Designing a nanobody against an actinomycete cupin protein

Our target is the (S)-ureidoglycine aminohydrolase cupin domain-containing protein from Actinomycetes.

Target sequence: MSELAAGQGVDASDVALQHTAVEDWQRVTGDPTTASAPLGSLGELEIGLWEMSGGTMRDVEADEFFVVLTGAGVIDFDDPGLPPLQIGPGSVVRLADGMHTTWTITDGPLRKLYLT

Starting nanobody, numbered sequentially along the chain: QVQLQESGGGLVQPGGSLTLSCAASGYTSGIAPTGWFRQAPGKENEGVAAITYSGDSITYADSVKGRFTISRDNAKDTVYLRMNSLKPEDTAIYYCASPVPGRRRYTYEYYWGQGTQVTVSS

A model of the two together, with the target as the first chain:
């Protein structure tokens, strides 16, 4: 998938993504896979797609907004002051650089569009 | 810069015990040791144990379950691996690691220590 030029568009749900198994340190339960692809840049922001199959993985996050396009799940935060966050299509979420998270995808795959 | 320092390795008889430590120092937002890996001679790296930053989720390799215990002390930025009932097959260089976001989203780099040798003599 080439990055979008001005005037081009794509249906984000139709973009083919190549999944790979998560890293050993990311795996919690099941055999989740992830995929990502940049769609382009706007100024300093990278805009792209990320997708996770069913299962549970842990991650270290970057400074980011995202919107869920398809799928559903829960984000748990290692910070004890943050309650678990239920997500599904239309959820808009803010992540900060360095957050430690655990993603459980219950209606998978979950695909999100991110800006970072 | 971030540094990871492993310690506590050594030579031990089968059935013995060792406790490994991994301390992080330097600055990097969100960096904390999260796990232990090992590499035996002629083998690929193997994940041994992982722990979340909060300490509330822990994973072990099947080969070490019931014998090894991972824990952490976030006030000291240190992760520990208590190893009991050691076997010759546990002989390896043990590394702690801290994955960090890379330059591009959903790429990762690892900060690694020098490793600490554990040798279980038969």
């Amino acid at each position: 998938m080439s990055e979008l030029a001005a005037g081009q568009g794509v249906d984000a749900s139709d973009v083919a993504l190549q999944h790979t198994a998560v890293e050993d340190w990311q795996r919690v339960t099941g055999d989740p896979t992830t995929a990502s692809a940049p769609l382009g840049s706007l100024g300093e922001l990278e805009i792209g797609l990320w997708e996770m199959s069913g299962g549970t993985m842990r991650d270290v996050e970057a400074d980011e907004f995202f919107v869920v396009l398809t799928g559903a799940g829960v984000i748990d935060f290692d910070d004890p002051g943050l309650p678990p966050l239920q997500i599904g299509p239309g959820s808009v979420v803010r992540l900060a650089d360095g957050m430690h998270t655990t993603w459980t995808i219950t209606d998978g795959p979950l695909r999100k569009l991110y800006l970072t | 810069q971030v540094q990871l320092q492993e310690s506590g390795g050594g030579l031990v008889q089968p059935g013995g015990s060792l406790t490994l430590s991994c301390a992080a120092s330097g600055y990097t937002s969100g960096i904390a040791p999260t796990g232990w890996f090992r590499q035996a001679p002629g083998k690929e790296n193997e994940g041994v144990a992982a722990i979340t930053y909060s300490g509330d989720s822990i994973t072990y390799a099947d080969s070490v379950k019931g014998r090894f215990t991972i824990s952490r002390d976030n006030a000291k930025d240190t992760v520990y691996l208590r190893m009991n009932s050691l076997k010759p097959e546990d002989t390896a260089i043990y590394y702690c690691a801290s994955p960090v976001p890379g330059r591009r989203r959903y790429t990762y780099e690892y900060y690694w220590g020098q490793g600490t040798q554990v040798t279980v003599s038969s």

The structures and binding effects we follow here, however plausible, are computed predictions and not measurements.

Trial 1 makes S54Y+P99A+R105K in the nanobody's CDR2 and CDR3 loops. The starting design has no reliable placement on the target, so we have no old contacts to read. The combination is predicted to impair binding. It remains unplaced, leaving the decline unexplained.

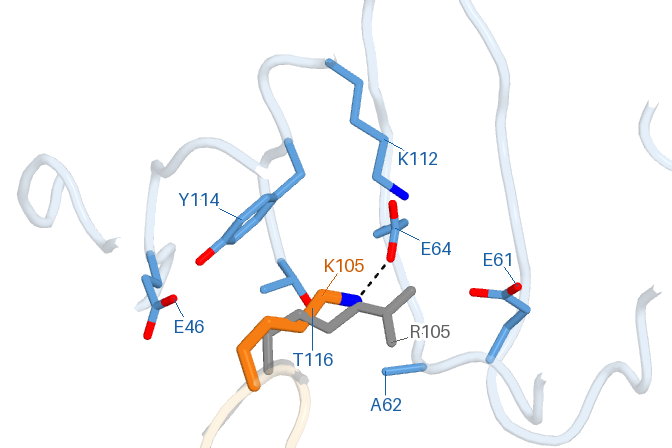
R105K, with the old side chain gray, the new one orange, and target residues, including Glu61, Glu64 and Lys112, blue. Here and below, any dashes link polar atoms that lie close in one sampled model; some don't hold up in repeat predictions, and the text doesn't count them.

Trial 2 tries S29Y+Y53I+Y106D, one replacement per loop, on the same unplaced start. This too is predicted to impair binding, again without trustworthy contacts to tell us why.

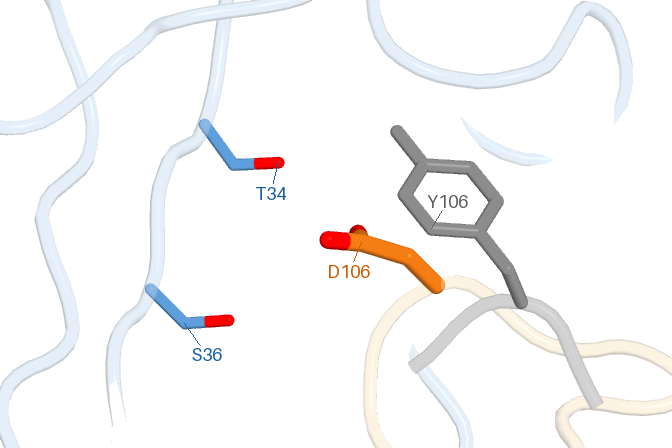
Y106D near target Thr34 and Ser36, with the old binder overlaid on the new pose.

Trial 3 makes A50W in CDR2, where the alanine has no assignable partner. It is predicted to improve binding and becomes the running best. The binder's Trp50 rests against target Trp25, suggesting that a broad aromatic surface gives the nanobody a foothold.

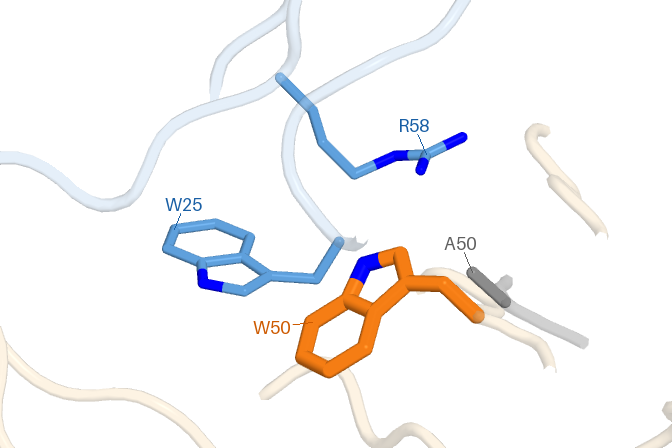
A50W beside target Trp25 and Arg58.

In trial 4, P99I replaces a CDR3 proline lying against target Trp25. We keep it, since it is predicted to improve binding. Isoleucine holds that contact, perhaps fitting the ring better, while binder Thr52 and the Ser54 backbone gain hydrogen bonds to target Asp78.

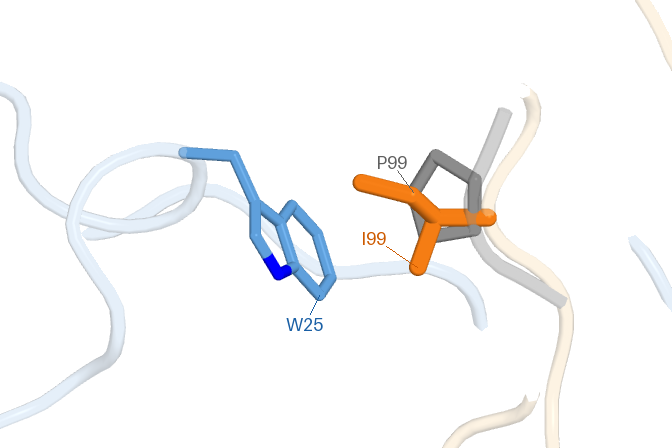
P99I beside target Trp25.

Trial 5 combines P33E+S54N+Y108F. Binder Pro33, in CDR1, has no steady partner, and Ser54 hydrogen-bonds to target Asp78. Tyr108, in CDR3, touches target Trp25, Asp59 and Val60 and hydrogen-bonds to Gln26 and Asp59. The set is predicted to improve binding and carries forward.

The pose shifts. Binder Ala32, Glu33 and Phe108 now meet target Trp25, while binder Trp50 leaves it. Asn54 bonds to target Asp78, and binder Thr52 trades that partner for target Arg58. Regrouping around the target's tryptophan may help, but we cannot credit any single replacement.

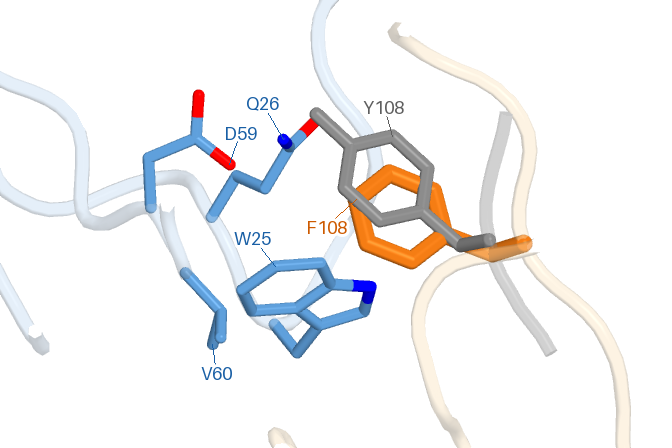
Y108F with target Trp25, Gln26, Asp59 and Val60.

Trial 6 is S29I+P101D. Binder Ser29 grazes target Val60, Gly98 and His100, and Pro101 leans on that same valine. The pair is predicted to impair binding severely. A reliable placement is lost, possibly because the new aspartate faces an acidic stretch of target, though the isoleucine could also be responsible.

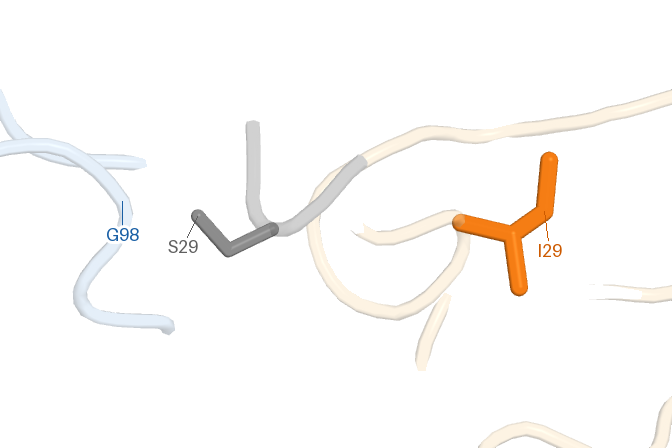
S29I near target Gly98, with the variant overlaid on the earlier pose.

Trial 7, G30Y+E33Y, changes a CDR1 glycine skimming target Val60 and Gly98, and the glutamate against target Trp25. These replacements are predicted to impair binding greatly. Tyr30 contacts target Asp97 and Gly98, and Tyr33 keeps the tryptophan contact, but binder Tyr27 loses its hydrogen bond to the target's Gly98 backbone. The added rings may crowd the loop.

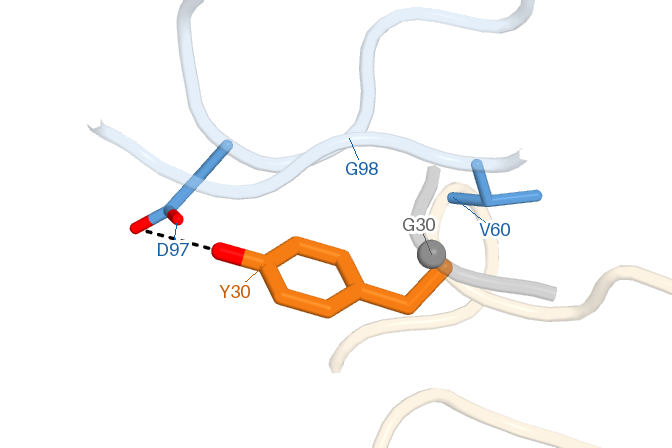
G30Y with target Val60, Asp97 and Gly98.

Trial 8 brings Y27R+P101R. Binder Tyr27 touches target Asp97 and bonds to the Gly98 backbone, while Pro101 sits against target Val60. The pair is predicted to improve binding, giving a new running best. Both arginines form salt bridges with target Asp97, and Arg101 also lies along target Val60, Glu61 and Ala62. Positive charge probably suits this acidic patch.

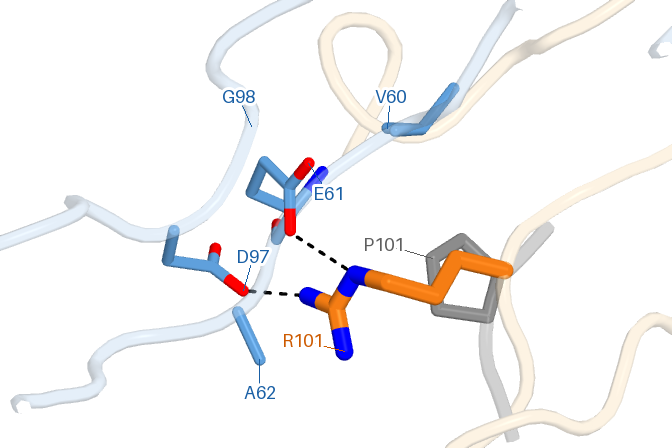
P101R with target Val60, Glu61, Ala62 and Asp97.

Trial 9 is W50A+R105P. Binder Trp50 now lacks a steady contact. Arg105, in CDR3, forms salt bridges with target Glu61 and Glu64 and touches Ala62 and Thr116, but sits near the target's positive Lys112. Together the replacements are predicted to improve binding, and both stay.

Ala50 has no steady partner either, while Pro105 settles against target Glu46 and Thr116. Binder Arg101 leaves target Glu61 and Ala62 and gains a salt bridge to Asp59, and binder Tyr106 gains a hydrogen bond to target Glu64. Less repulsion and a stiffer loop may both contribute.

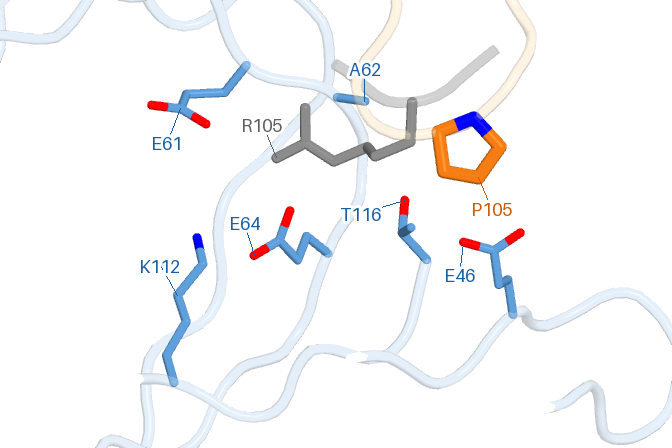
R105P with target Glu46, Glu61, Glu64, Lys112 and Thr116.

Trial 10, P105R+Y106I, replaces that proline and its neighbor, a tyrosine that touches target Ser36, Trp50 and Tyr114 and hydrogen-bonds to Glu64 and Lys112. This is predicted to impair binding. Neither new residue finds a lasting partner, so the lost contacts are the likely cost.

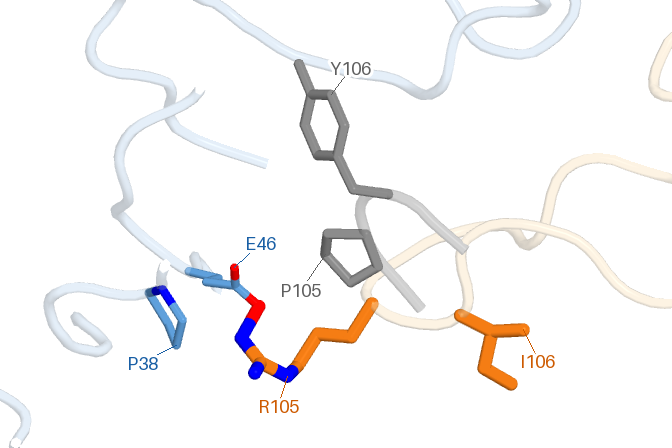
P105R+Y106I near target Pro38 and Glu46, with the old binder overlaid on the new pose.

In trial 11, A32M lengthens the CDR1 alanine resting on target Trp25. The replacement is predicted to impair binding. Methionine additionally reaches target Arg58, Asp59 and Val60, but accommodating it may strain a close fit.

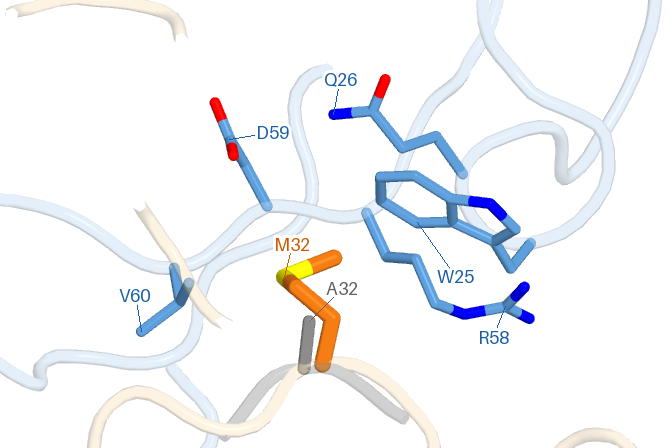
A32M with target Trp25, Arg58, Asp59 and Val60.

Trial 12 makes T52H, where the CDR2 threonine lies against target Arg58. Histidine is predicted to impair binding sharply. It keeps that contact, but the backbone of binder Ser29 loses its hydrogen bond to target His100, suggesting that the ring disturbs the neighboring loop.

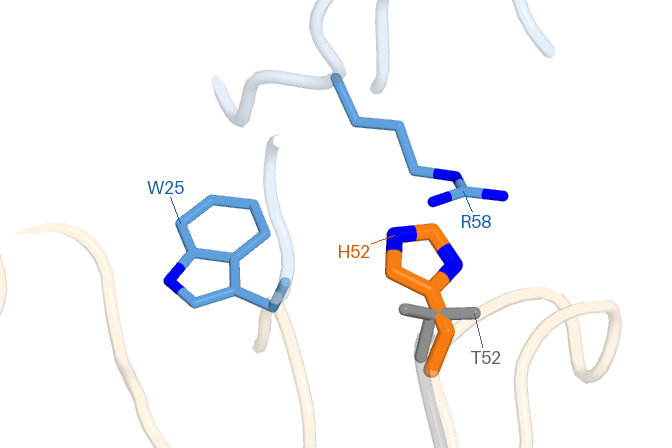
T52H beside target Trp25 and Arg58.

Trial 13, Y106R, exchanges the tyrosine that spans target Ser36, Trp50, Glu64, Lys112 and Tyr114. Binding is predicted to stay about the same, and the running best keeps tyrosine. Arginine retains both aromatic partners and forms a salt bridge with target Glu64, a gain perhaps offset by repulsion from Lys112.

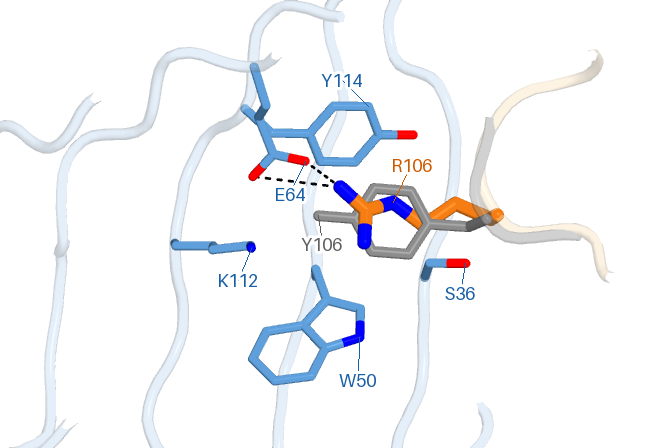
Y106R with target Trp50, Glu64, Lys112 and Tyr114.

Trial 14 tries T52W at the threonine against target Arg58. It is predicted to impair binding. Tryptophan touches target Trp25, Arg58, Asp59 and His100 and bonds to Asp78. Yet the binder loses its Ser29 hydrogen bond again, along with Glu33's contact with target Trp25 and Asp56's salt bridge to target Arg58. Bulk here seems to displace useful neighbors.

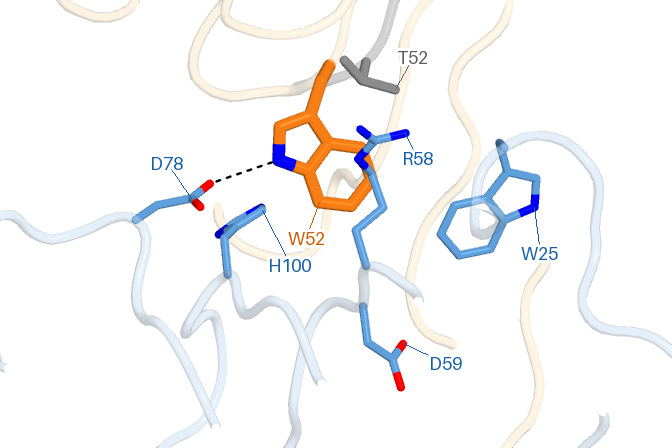
T52W with target Trp25, Arg58, Asp78 and His100.

With trial 15, A32T, we revisit the alanine on target Trp25. This replacement is predicted to impair binding strongly. Threonine adds contact with target Val60, but binder Ile99 comes off target Trp25 and binder Tyr106 loses its bond to target Glu64. Branching close to the backbone may be especially awkward here.

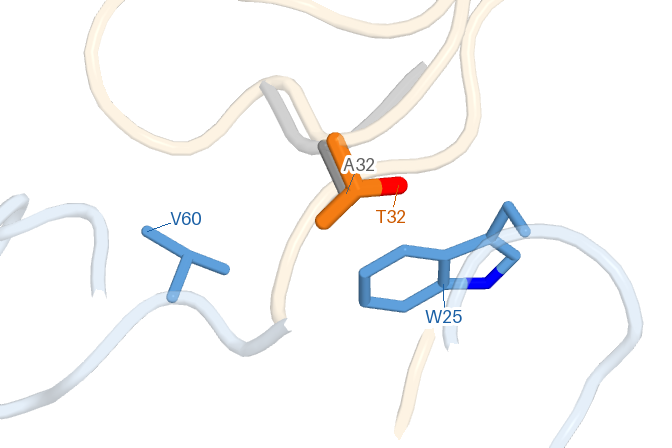
A32T beside target Trp25 and Val60.

Trial 16 is S57Y+I99L, at a CDR2 serine brushing target Arg58 and the isoleucine on target Trp25. Predicted binding is essentially unchanged, so neither is kept. Leucine preserves the contact, and Tyr57 reaches target Asp24, Trp25 and Arg58. Binder Asp56 comes to lie against that arginine as Thr52 leaves it, so gains and losses may cancel.

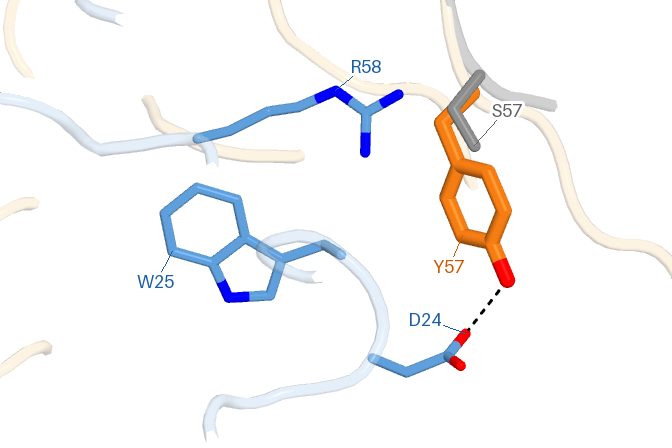
S57Y with target Asp24, Trp25 and Arg58.

Trial 17, A32Y, puts a ring in place of the alanine against target Trp25. Tyrosine is predicted to impair binding. It keeps that contact, reaches target Val60 and bonds to Asp59, but binder Arg101 loses its bridge to that aspartate, and Tyr106 its bond to target Glu64. As with methionine and threonine, there seems to be too little room.

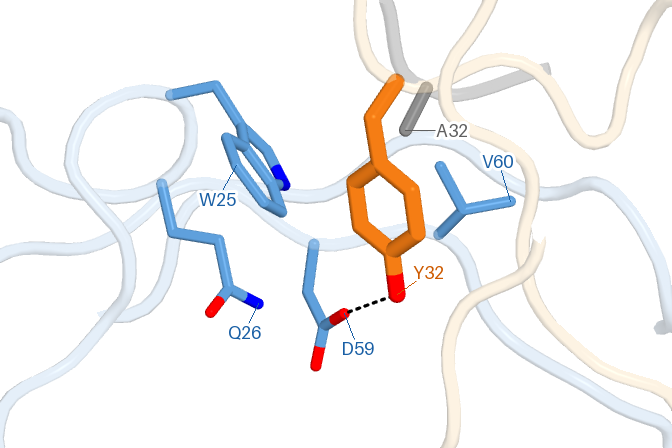
A32Y with target Trp25, Asp59 and Val60.

Trial 18 combines G30A+Y53G+F108M. The old residues respectively graze target Val60, lean on His100 and rest against Trp25. The trio is predicted to impair binding. Ala30 still only skims the valine, Gly53 scarcely reaches the histidine, and Met108 stays on the tryptophan while binder Ile99 leaves it. Losing aromatic surface is a plausible cause.

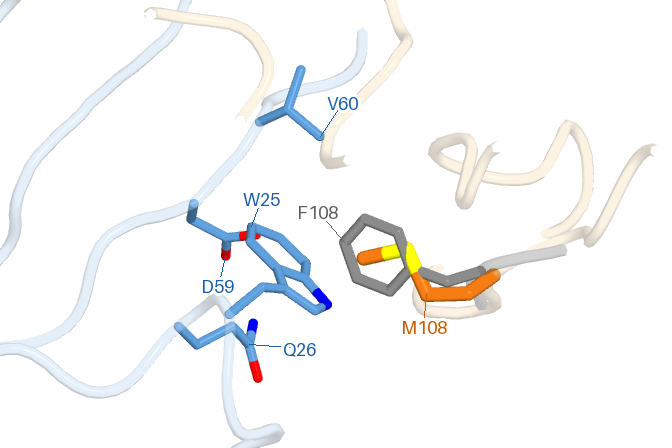
F108M with target Trp25, Gln26, Asp59 and Val60.

Trial 19 makes R27W+Y53R+F108Y, at residues that respectively engage target Asp97, His100 and Trp25. The combination is predicted to impair binding. All keep their partners, and Tyr108 adds hydrogen bonds to target Gln26 and Asp59. Trp27, however, cannot form the arginine's salt bridge, which may outweigh those gains, though no replacement is isolated.

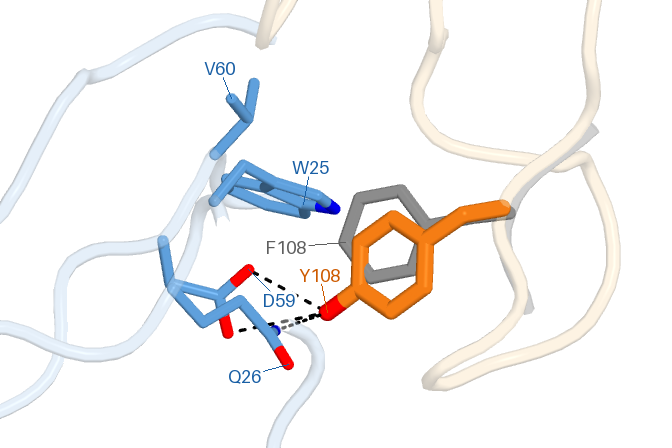
F108Y with target Trp25, Gln26, Asp59 and Val60.

The best design overall comes from trial 9. It carries Y27R+P33E+S54N+P99I+P101R+R105P+F108Y, with binder position 50 back at alanine. Its interface is confidently modelled, and the set is predicted to improve binding greatly over the start.

Final sequence: QVQLQESGGGLVQPGGSLTLSCAASGRTSGIAETGWFRQAPGKENEGVAAITYNGDSITYADSVKGRFTISRDNAKDTVYLRMNSLKPEDTAIYYCASIVRGRRPYTFEYYWGQGTQVTVSS

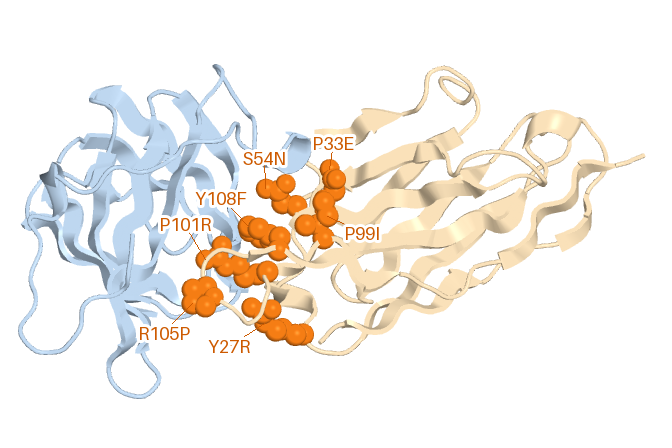
The final complex, with the target pale blue, the binder pale orange, and side chains differing from the start as orange spheres.

So what does this target want? The predictions favor enclosing its Trp25 with the binder's small Ala32, hydrophobic Ile99 and Phe108, and Glu33. They favor complementary charges, with binder Arg27 and Arg101 facing target Asp97 and Asp59, and binder Asp56 facing target Arg58. The binder's polar Asn54 bonds to target Asp78, while its Tyr53 ring and Ser29 backbone hold target His100. Beside the compact Pro105, binder position 106 is best served by a side chain that both covers target Trp50 and Tyr114 and bonds to Glu64, as tyrosine and arginine do.

The predictions argue against enlarging binder Ala32 or putting a ring at Thr52 and, less certainly because other replacements accompany them, against bulk at 30 or negative charge at 101. In these models, extra contact seldom pays when it costs the interactions already in place.